Scientist: The target is a DNA-binding protein, or one domain of it: MSGNVWMFSDEIDDEDLEFMSHDYVTYNMACEYYRLGIKPVVCMAHEAGAVYKIRKKVLIRRSIFEAYLREQRKI

The starting antibody Fv, numbered sequentially along each chain, is: VH: QVQLQQPGAELVKPGASVRLSCKASGYTFTDYAMYWVRQRPGQGLQSIGGINTVNDKTNFNERFKTKATLTVDKSSSIAYLQLNSLTSEDSAVYYCTRSLGPPPSLVFDYWGQGTLVTVSA VL: DIQMTQTTSSLSASLGDRVTISCRASQDIDYELNWYQQKPDGTVKLLIYYAFLLASGVSSRFSGSGSGTDYSLTIKNLEQEDIATYFCQQGLDPVTTFGGGTKLEIK

Computed backbone of the complex, before any changes:
């Protein structure tokens, strides 16, 4: 359980910088980085309106997905 | 209650055209695209195509590109499928179905009951 | 076009059984896979979307699984009302396509 906590802090490491360099990420990249299962990621990415279909590939627009995650935290 | 109302049956002669209607109610018609699906007797489901209910832009399965025309009447919340130059191979049930969520979603969350089109001499 | 294949066209099972219906795509469709139920009277409804998400009002006896090119629909505790034909459909390509269907019958 690591994705959400440090995403909202000033402590940024090299893994954070590498991930933040991608405007679009795959489901698998999001699962690995946020330490979430595939089901929650697919569900939340669609709920957030962050899913894009490009050249018959599915990608998450990172900024939209992260905005959604921030909103869920502030409940 | 989301409902897509279709006439139950249409009997037409070979070579004629038919226009099938799909009356939408229980939701904002222009928030969702409308799609049409054909099912021949004893066969599976085939997508015909869909129409964006805001700007009338369509997409078609290539097989139906010259056979079918899709239109909408926004003021009445009715989608139409016109089939041209009918043959016995066009005898089938024709469903309208709504696309879930904003375009380009291709999840069909509500379906009409279907119209049975019978083409006979 | 992306071809969707349901190799089992007909399946017989007993009430209370657990059944699994398979669907294969001709290319990776990245969870853009939906399942529909068509009752004998012709009525069609959405069961599962995006491979795993249960549609509103659908029994939790239904579940979806899979990834890449291979997907499955599972029905637990089979009931009489589950007699139907089940279709998978890919939503990745704007020219959406359906599998051939799997007809479920009760022994």
């Amino acid at each position: 359980m690591s994705g959400n906590v440090w995403m909202f802090s000033d402590e940024i490491d090299d893994e954070d910088l590498e991930f933040m360099s991608h405007d679009y990420v795959t489901y698998n990249m999001a699962c690995e980085y946020y330490r979430l299962g595939i089901k929650p990621v697919v569900c939340m990415a669609h709920e957030a309106g962050a899913v894009y279909k490009i050249r018959k590939k599915v990608l998450i627009r990172r900024s939209i997905f992260e905005a959604y995650l921030r909103e869920q935290r502030k409940i | 209650q989301v409902q897509l109302q279709q006439p139950g049956a249409e009997l037409v002669k070979p070579g004629a055209s038919v226009r099938l209607s799909c009356k939408a109610s229980g939701y904002t018609f222009t928030d969702y695209a409308m799609y049409w699906v054909r099912q021949r007797p004893g066969q599976g489901l085939q997508s015909i195509g869909g129409i964006n209910t805001v700007n009338d832009k369509t997409n078609f399965n290539e097989r139906f590109k010259t056979k079918a025309t899709l239109t909408v009447d926004k003021s009445s919340s009715i989608a139409y499928l016109q089939l041209n130059s009918l043959t016995s191979e066009d005898s089938a049930v024709y469903y309208c179905t709504r696309s879930l969520g904003p375009p380009p979603s291709l999840v069909f969350d509500y379906w009409g009951q279907g119209t049975l089109v019978t083409v006979s001499a | 076009d992306i071809q969707m294949t349901q190799t089992t066209s007909s399946l017989s099972a007993s009430l209370g059984d657990r059944v699994t219906i398979s669907c294969r795509a001709s290319q990776d469709i990245d969870y853009e896979l939906n399942w529909y139920q068509q009752k004998p009277d012709g009525t069609v409804k959405l069961l599962i979307y995006y491979a795993f998400l249960l549609a509103s009002g659908v029994s939790s006896r239904f579940s979806g699984s899979g990834s890449g090119t291979d997907y499955s629909l599972t029905i637990k505790n089979l009931e009489q009302e589950d007699i139907a034909t089940y279709f998978c459909q890919q939503g990745l390509d704007p020219v959406t396509t359906f599998g051939g269907g799997t007809k479920l019958e009760i022994k």

Where does it sit?

Colleague: The site comprises the target's helical residues Tyr27, Ile38, Lys39, Val42, Cys43 and His46, strand residues Lys53, Lys57 and Val58, and loop residue Lys56. All structures and binding outcomes here are computed, not measured.

Scientist: Can VL D30Q/G91V be regarded as beneficial for predicted binding?

Colleague: Yes, and this variant becomes the parent. In CDR-L1, Asp30 only rests against target Val58; Gln30 keeps that contact and hydrogen-bonds to the backbone of target Lys56 and Val58, plausibly thanks to its longer reach and donor amide. In CDR-L3, Val91 retains glycine's backbone hydrogen bond to target Lys53. Neither mutation is tested alone, so they share the credit.

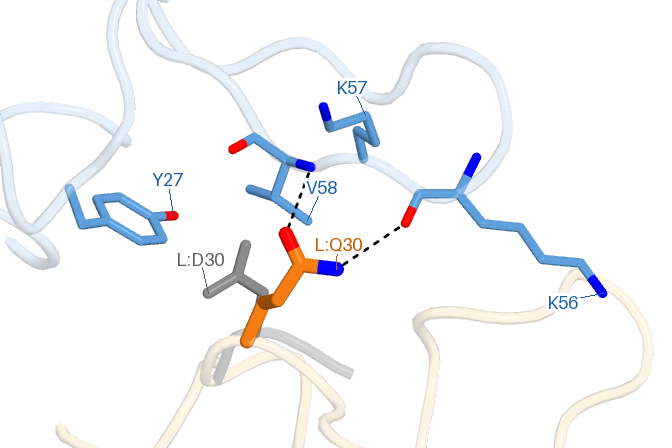
VL D30Q near target Tyr27, Lys56, Lys57 and Val58, with the old side chain gray, the new orange and target residues blue. Here and below, any dashes link polar atoms that lie close in one sampled model; only those that persist from model to model count as bonds in the text.

Scientist: With VL F52M, does predicted binding drop?

Colleague: Yes, steeply. Phe52 in CDR-L2 lies against target Ile38, Lys39 and Val42, a largely hydrophobic helical patch. Methionine yields no reliable pose, suggesting that a flexible hydrophobic chain cannot replace the flat ring.

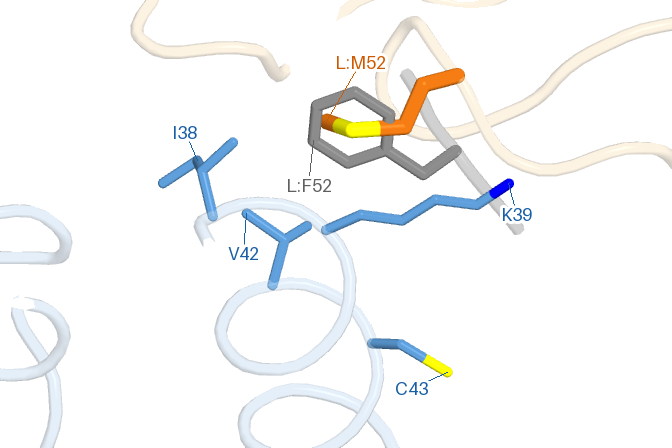
VL F52M with target Ile38, Lys39, Val42 and Cys43.

Scientist: Which way does predicted affinity move with VL F52A?

Colleague: Far downward, again without a trustworthy pose. A methyl group could cover little of that patch. Together, the two variants suggest that the ring's size and shape matter, and Phe52 stays.

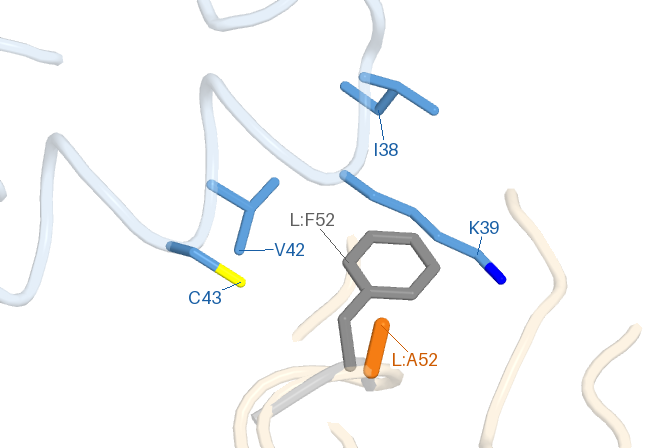
VL F52A laid onto the parent's pose, with target Ile38, Lys39, Val42 and Cys43.

Scientist: Is VH L106S expected to help engage the target?

Colleague: Yes, and it is carried forward. Neither side chain at this CDR-H3 position contacts the target consistently. Elsewhere, VL Leu53 gains contact with target His46, while VL Glu32 loses its packing against target Lys53 but keeps their salt bridge. Any effect is probably indirect.

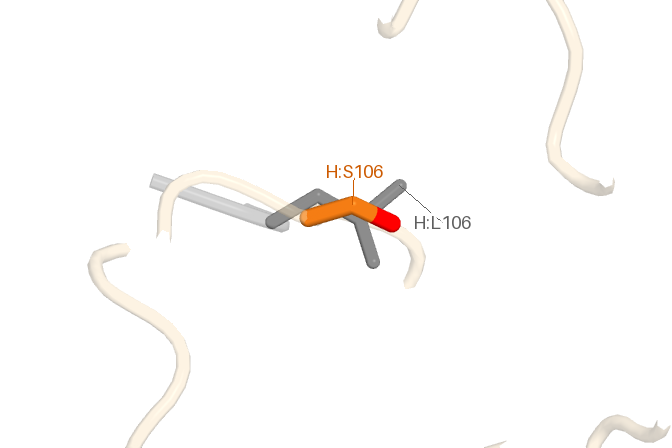
VH L106S, with no target residue close enough to draw.

Scientist: Judge VL E32D/D93T: does modelled binding fall?

Colleague: Yes, sharply. The shorter Asp32 in CDR-L1 still pairs with target Lys53 but loses contact with target Val58. Thr93 in CDR-L3 still touches target Lys56 but, being neutral, forfeits the salt bridge. The pose shifts, and VL Leu53 leaves target His46. Lost reach and lost charge could both contribute.

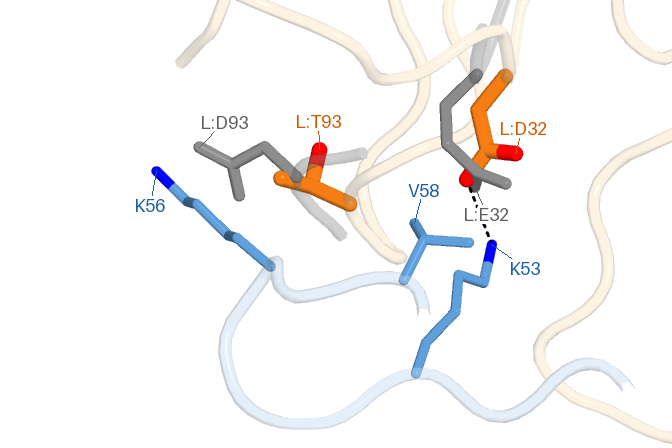
VL E32D/D93T with target Lys53, Lys56 and Val58.

Scientist: Where does computed affinity go with VH D109G?

Colleague: Upward, giving a new parent. This CDR-H3 position has no persistent target contact before or after, but VL Leu92 gains a backbone hydrogen bond to target Lys53. Glycine's flexibility may let the neighboring loops settle differently.

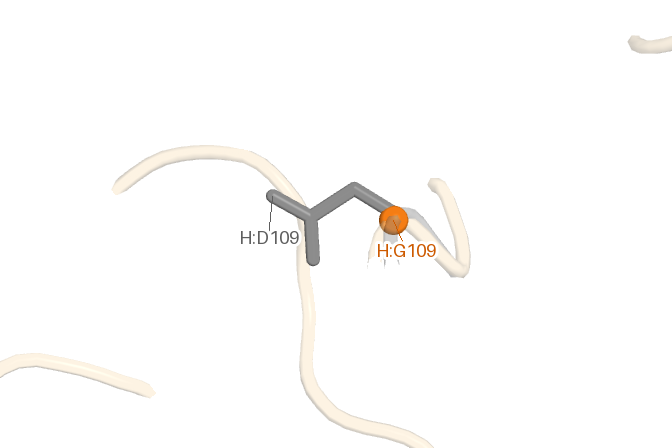
VH D109G, with the old binder laid onto the new pose and no target residue close enough to draw.

Scientist: Does VH P102E count as beneficial in the predictions?

Colleague: No, it is detrimental. Neither residue holds a target contact, yet the pose shifts. Proline restricts the backbone, so it may maintain a useful CDR-H3 shape.

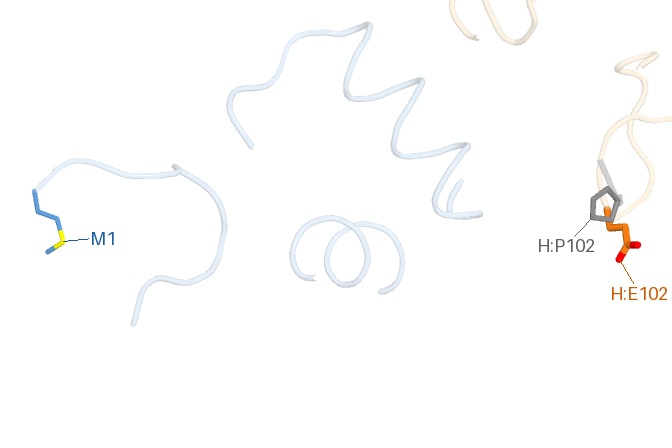
VH P102E with target Met1.

Scientist: Does predicted binding decline with VH G50E/V54S?

Colleague: No, it climbs, and both mutations join the parent. These CDR-H2 positions become more polar, but neither touches the target steadily before or after, so contacts leave the gain unexplained.

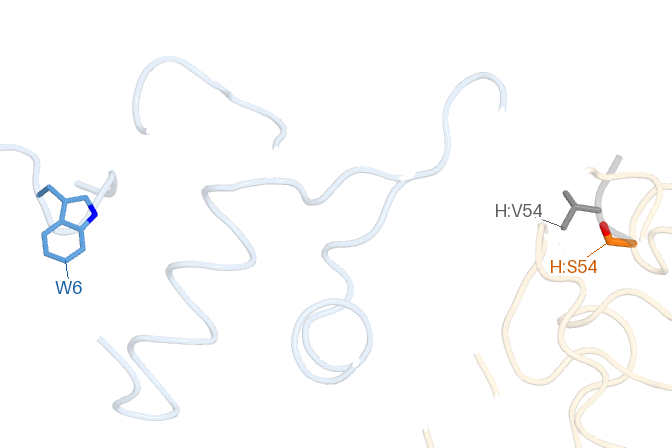
VH V54S with target Trp6.

Scientist: In which direction does VH P104N move the expected affinity?

Colleague: Downward. Pro104 in CDR-H3 has no lasting target contact, and asparagine merely grazes target His46. That probably offers too little to offset losing proline's rigidity.

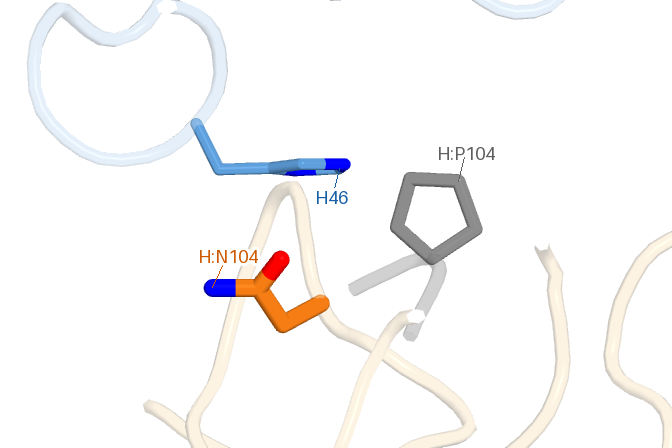
VH P104N near target His46, with the old binder laid onto the new pose.

Scientist: Can the reversion VH E50G be considered beneficial?

Colleague: No, it is predicted to be detrimental. Neither residue contacts the target steadily, so the reason is unclear. It does show that Glu50 contributes when VH Ser54 is present; the serine's own contribution remains unknown.

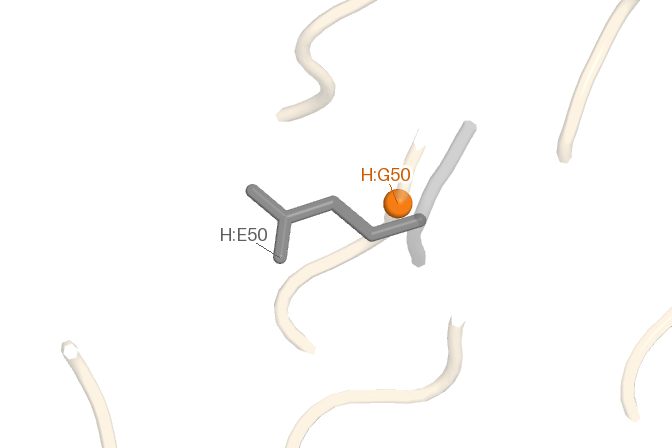
VH E50G, with no target residue close enough to draw.

Scientist: How about VL D93F: does computed binding drop?

Colleague: Yes, it drops. Phenylalanine still lies against target Lys56 but cannot form aspartate's salt bridge. VL Leu92 also loses its hydrogen bond to target Lys53, although VL Glu32 regains packing there. Both replacements for Asp93 preserve contact and remove charge, which suggests the charge matters.

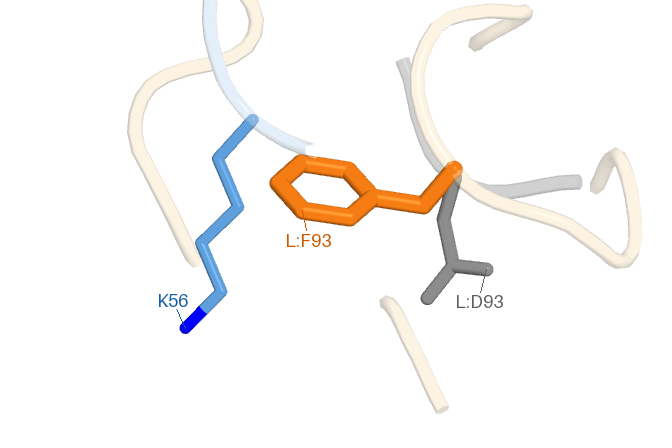
VL D93F with target Lys56.

Scientist: Which way does modelled affinity go with VH L100I?

Colleague: It stays about level, so the parent is unchanged. These similarly sized hydrophobic residues make no regular target contact from this CDR-H3 position, which may explain the tolerance.

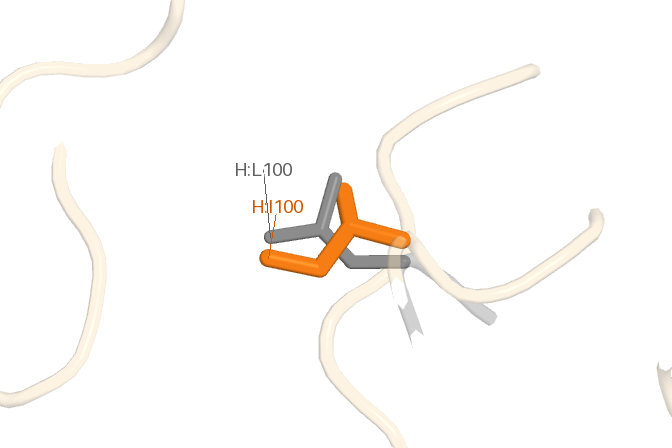
VH L100I, with no target residue close enough to draw.

Scientist: Is VL L92R predicted to benefit engagement?

Colleague: No, it is strongly detrimental. Leu92 in CDR-L3 touches target Lys56 and makes a backbone hydrogen bond to target Lys53. Arginine gives up that bond, instead bonding to the backbone of target Lys56 and touching both that residue and Val58. Meanwhile, VL Gln30 loses its bond to Lys56, and VL Asp93 loses both its packing and its salt bridge there. A long cation among lysines seems to displace better partners.

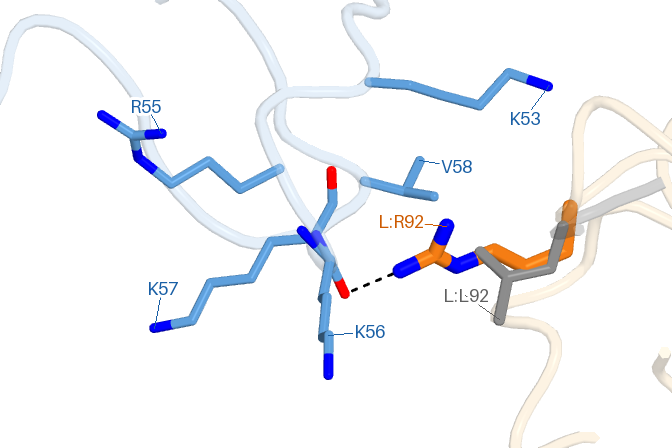
VL L92R with target Lys53, Arg55, Lys56, Lys57 and Val58.

Scientist: Does expected binding suffer with VH T53P?

Colleague: No, it holds roughly steady, and the parent keeps threonine. Neither residue has a stable target contact, and CDR-H2 apparently accommodates proline here.

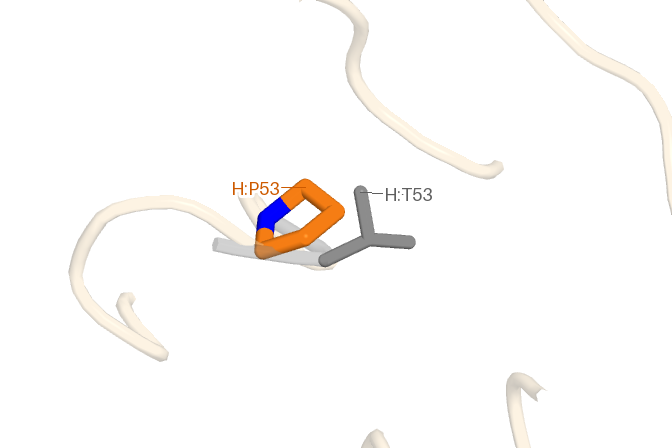
VH T53P, with no target residue close enough to draw.

Scientist: Where does predicted affinity head with VH D56G/P104N?

Colleague: Downward. Position 56 in CDR-H2 makes no steady contact either way, Asn104 again just brushes target His46, and VL Leu92 loses its hydrogen bond to target Lys53. P104N is unfavorable alone, and adding D56G does not rescue it.

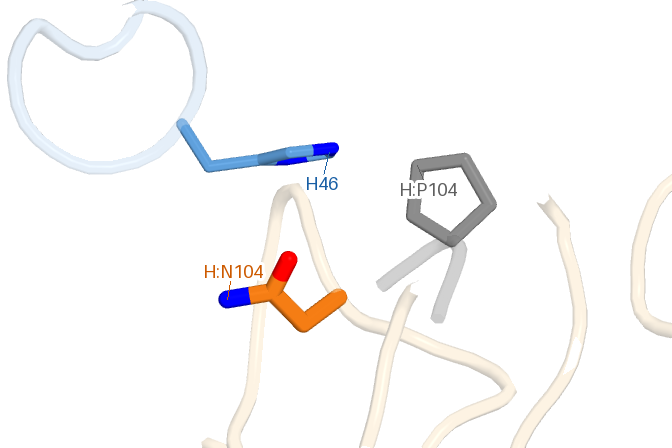
VH P104N near target His46, with the old binder laid onto the new pose.

Scientist: Which design comes out best overall?

Colleague: The one with VL D30Q/G91V and VH G50E/V54S/L106S/D109G. It has a confidently modelled interface and is predicted to bind far better than the start: VH: QVQLQQPGAELVKPGASVRLSCKASGYTFTDYAMYWVRQRPGQGLQSIGEINTSNDKTNFNERFKTKATLTVDKSSSIAYLQLNSLTSEDSAVYYCTRSLGPPPSSVFGYWGQGTLVTVSA VL: DIQMTQTTSSLSASLGDRVTISCRASQDIQYELNWYQQKPDGTVKLLIYYAFLLASGVSSRFSGSGSGTDYSLTIKNLEQEDIATYFCQQVLDPVTTFGGGTKLEIK

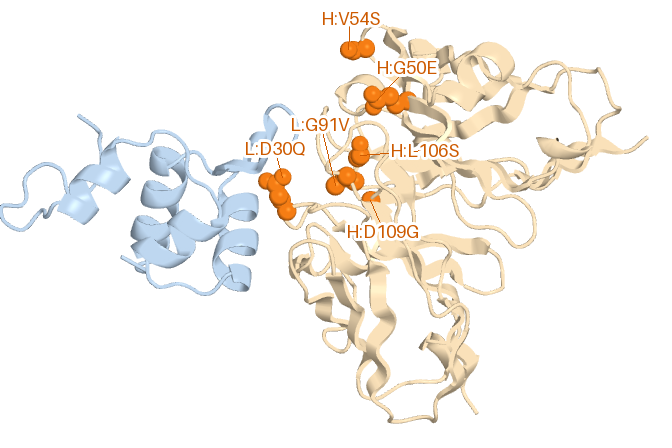
The final complex, with the target pale blue, the binder pale orange and side chains that differ from the start as orange spheres.

Scientist: So what does this target want?

Colleague: The predictions favor an interface carried by VL. Against the target's helices, that means aromatic and hydrophobic side chains: Tyr31 on Tyr27, Ile38 and Val42, Tyr50 on His46, Leu53 on Cys43 and His46, and especially Phe52 on Lys39 and Val42. At the lysine-rich strand and loop, they favor acids, with VL Glu32 pairing with target Lys53 and VL Asp93 with target Lys56. Hydrogen bonds complete the site, from VL Gln30 to the target backbone and from the backbone of VL Val91 and Leu92 to target Lys53.

VH seems to act indirectly, with Glu50, Ser106 and Gly109 preferred. The predictions argue against losing the ring at VL 52, neutralizing VL 93, placing arginine at VL 92, or replacing the prolines at VH 102 and 104.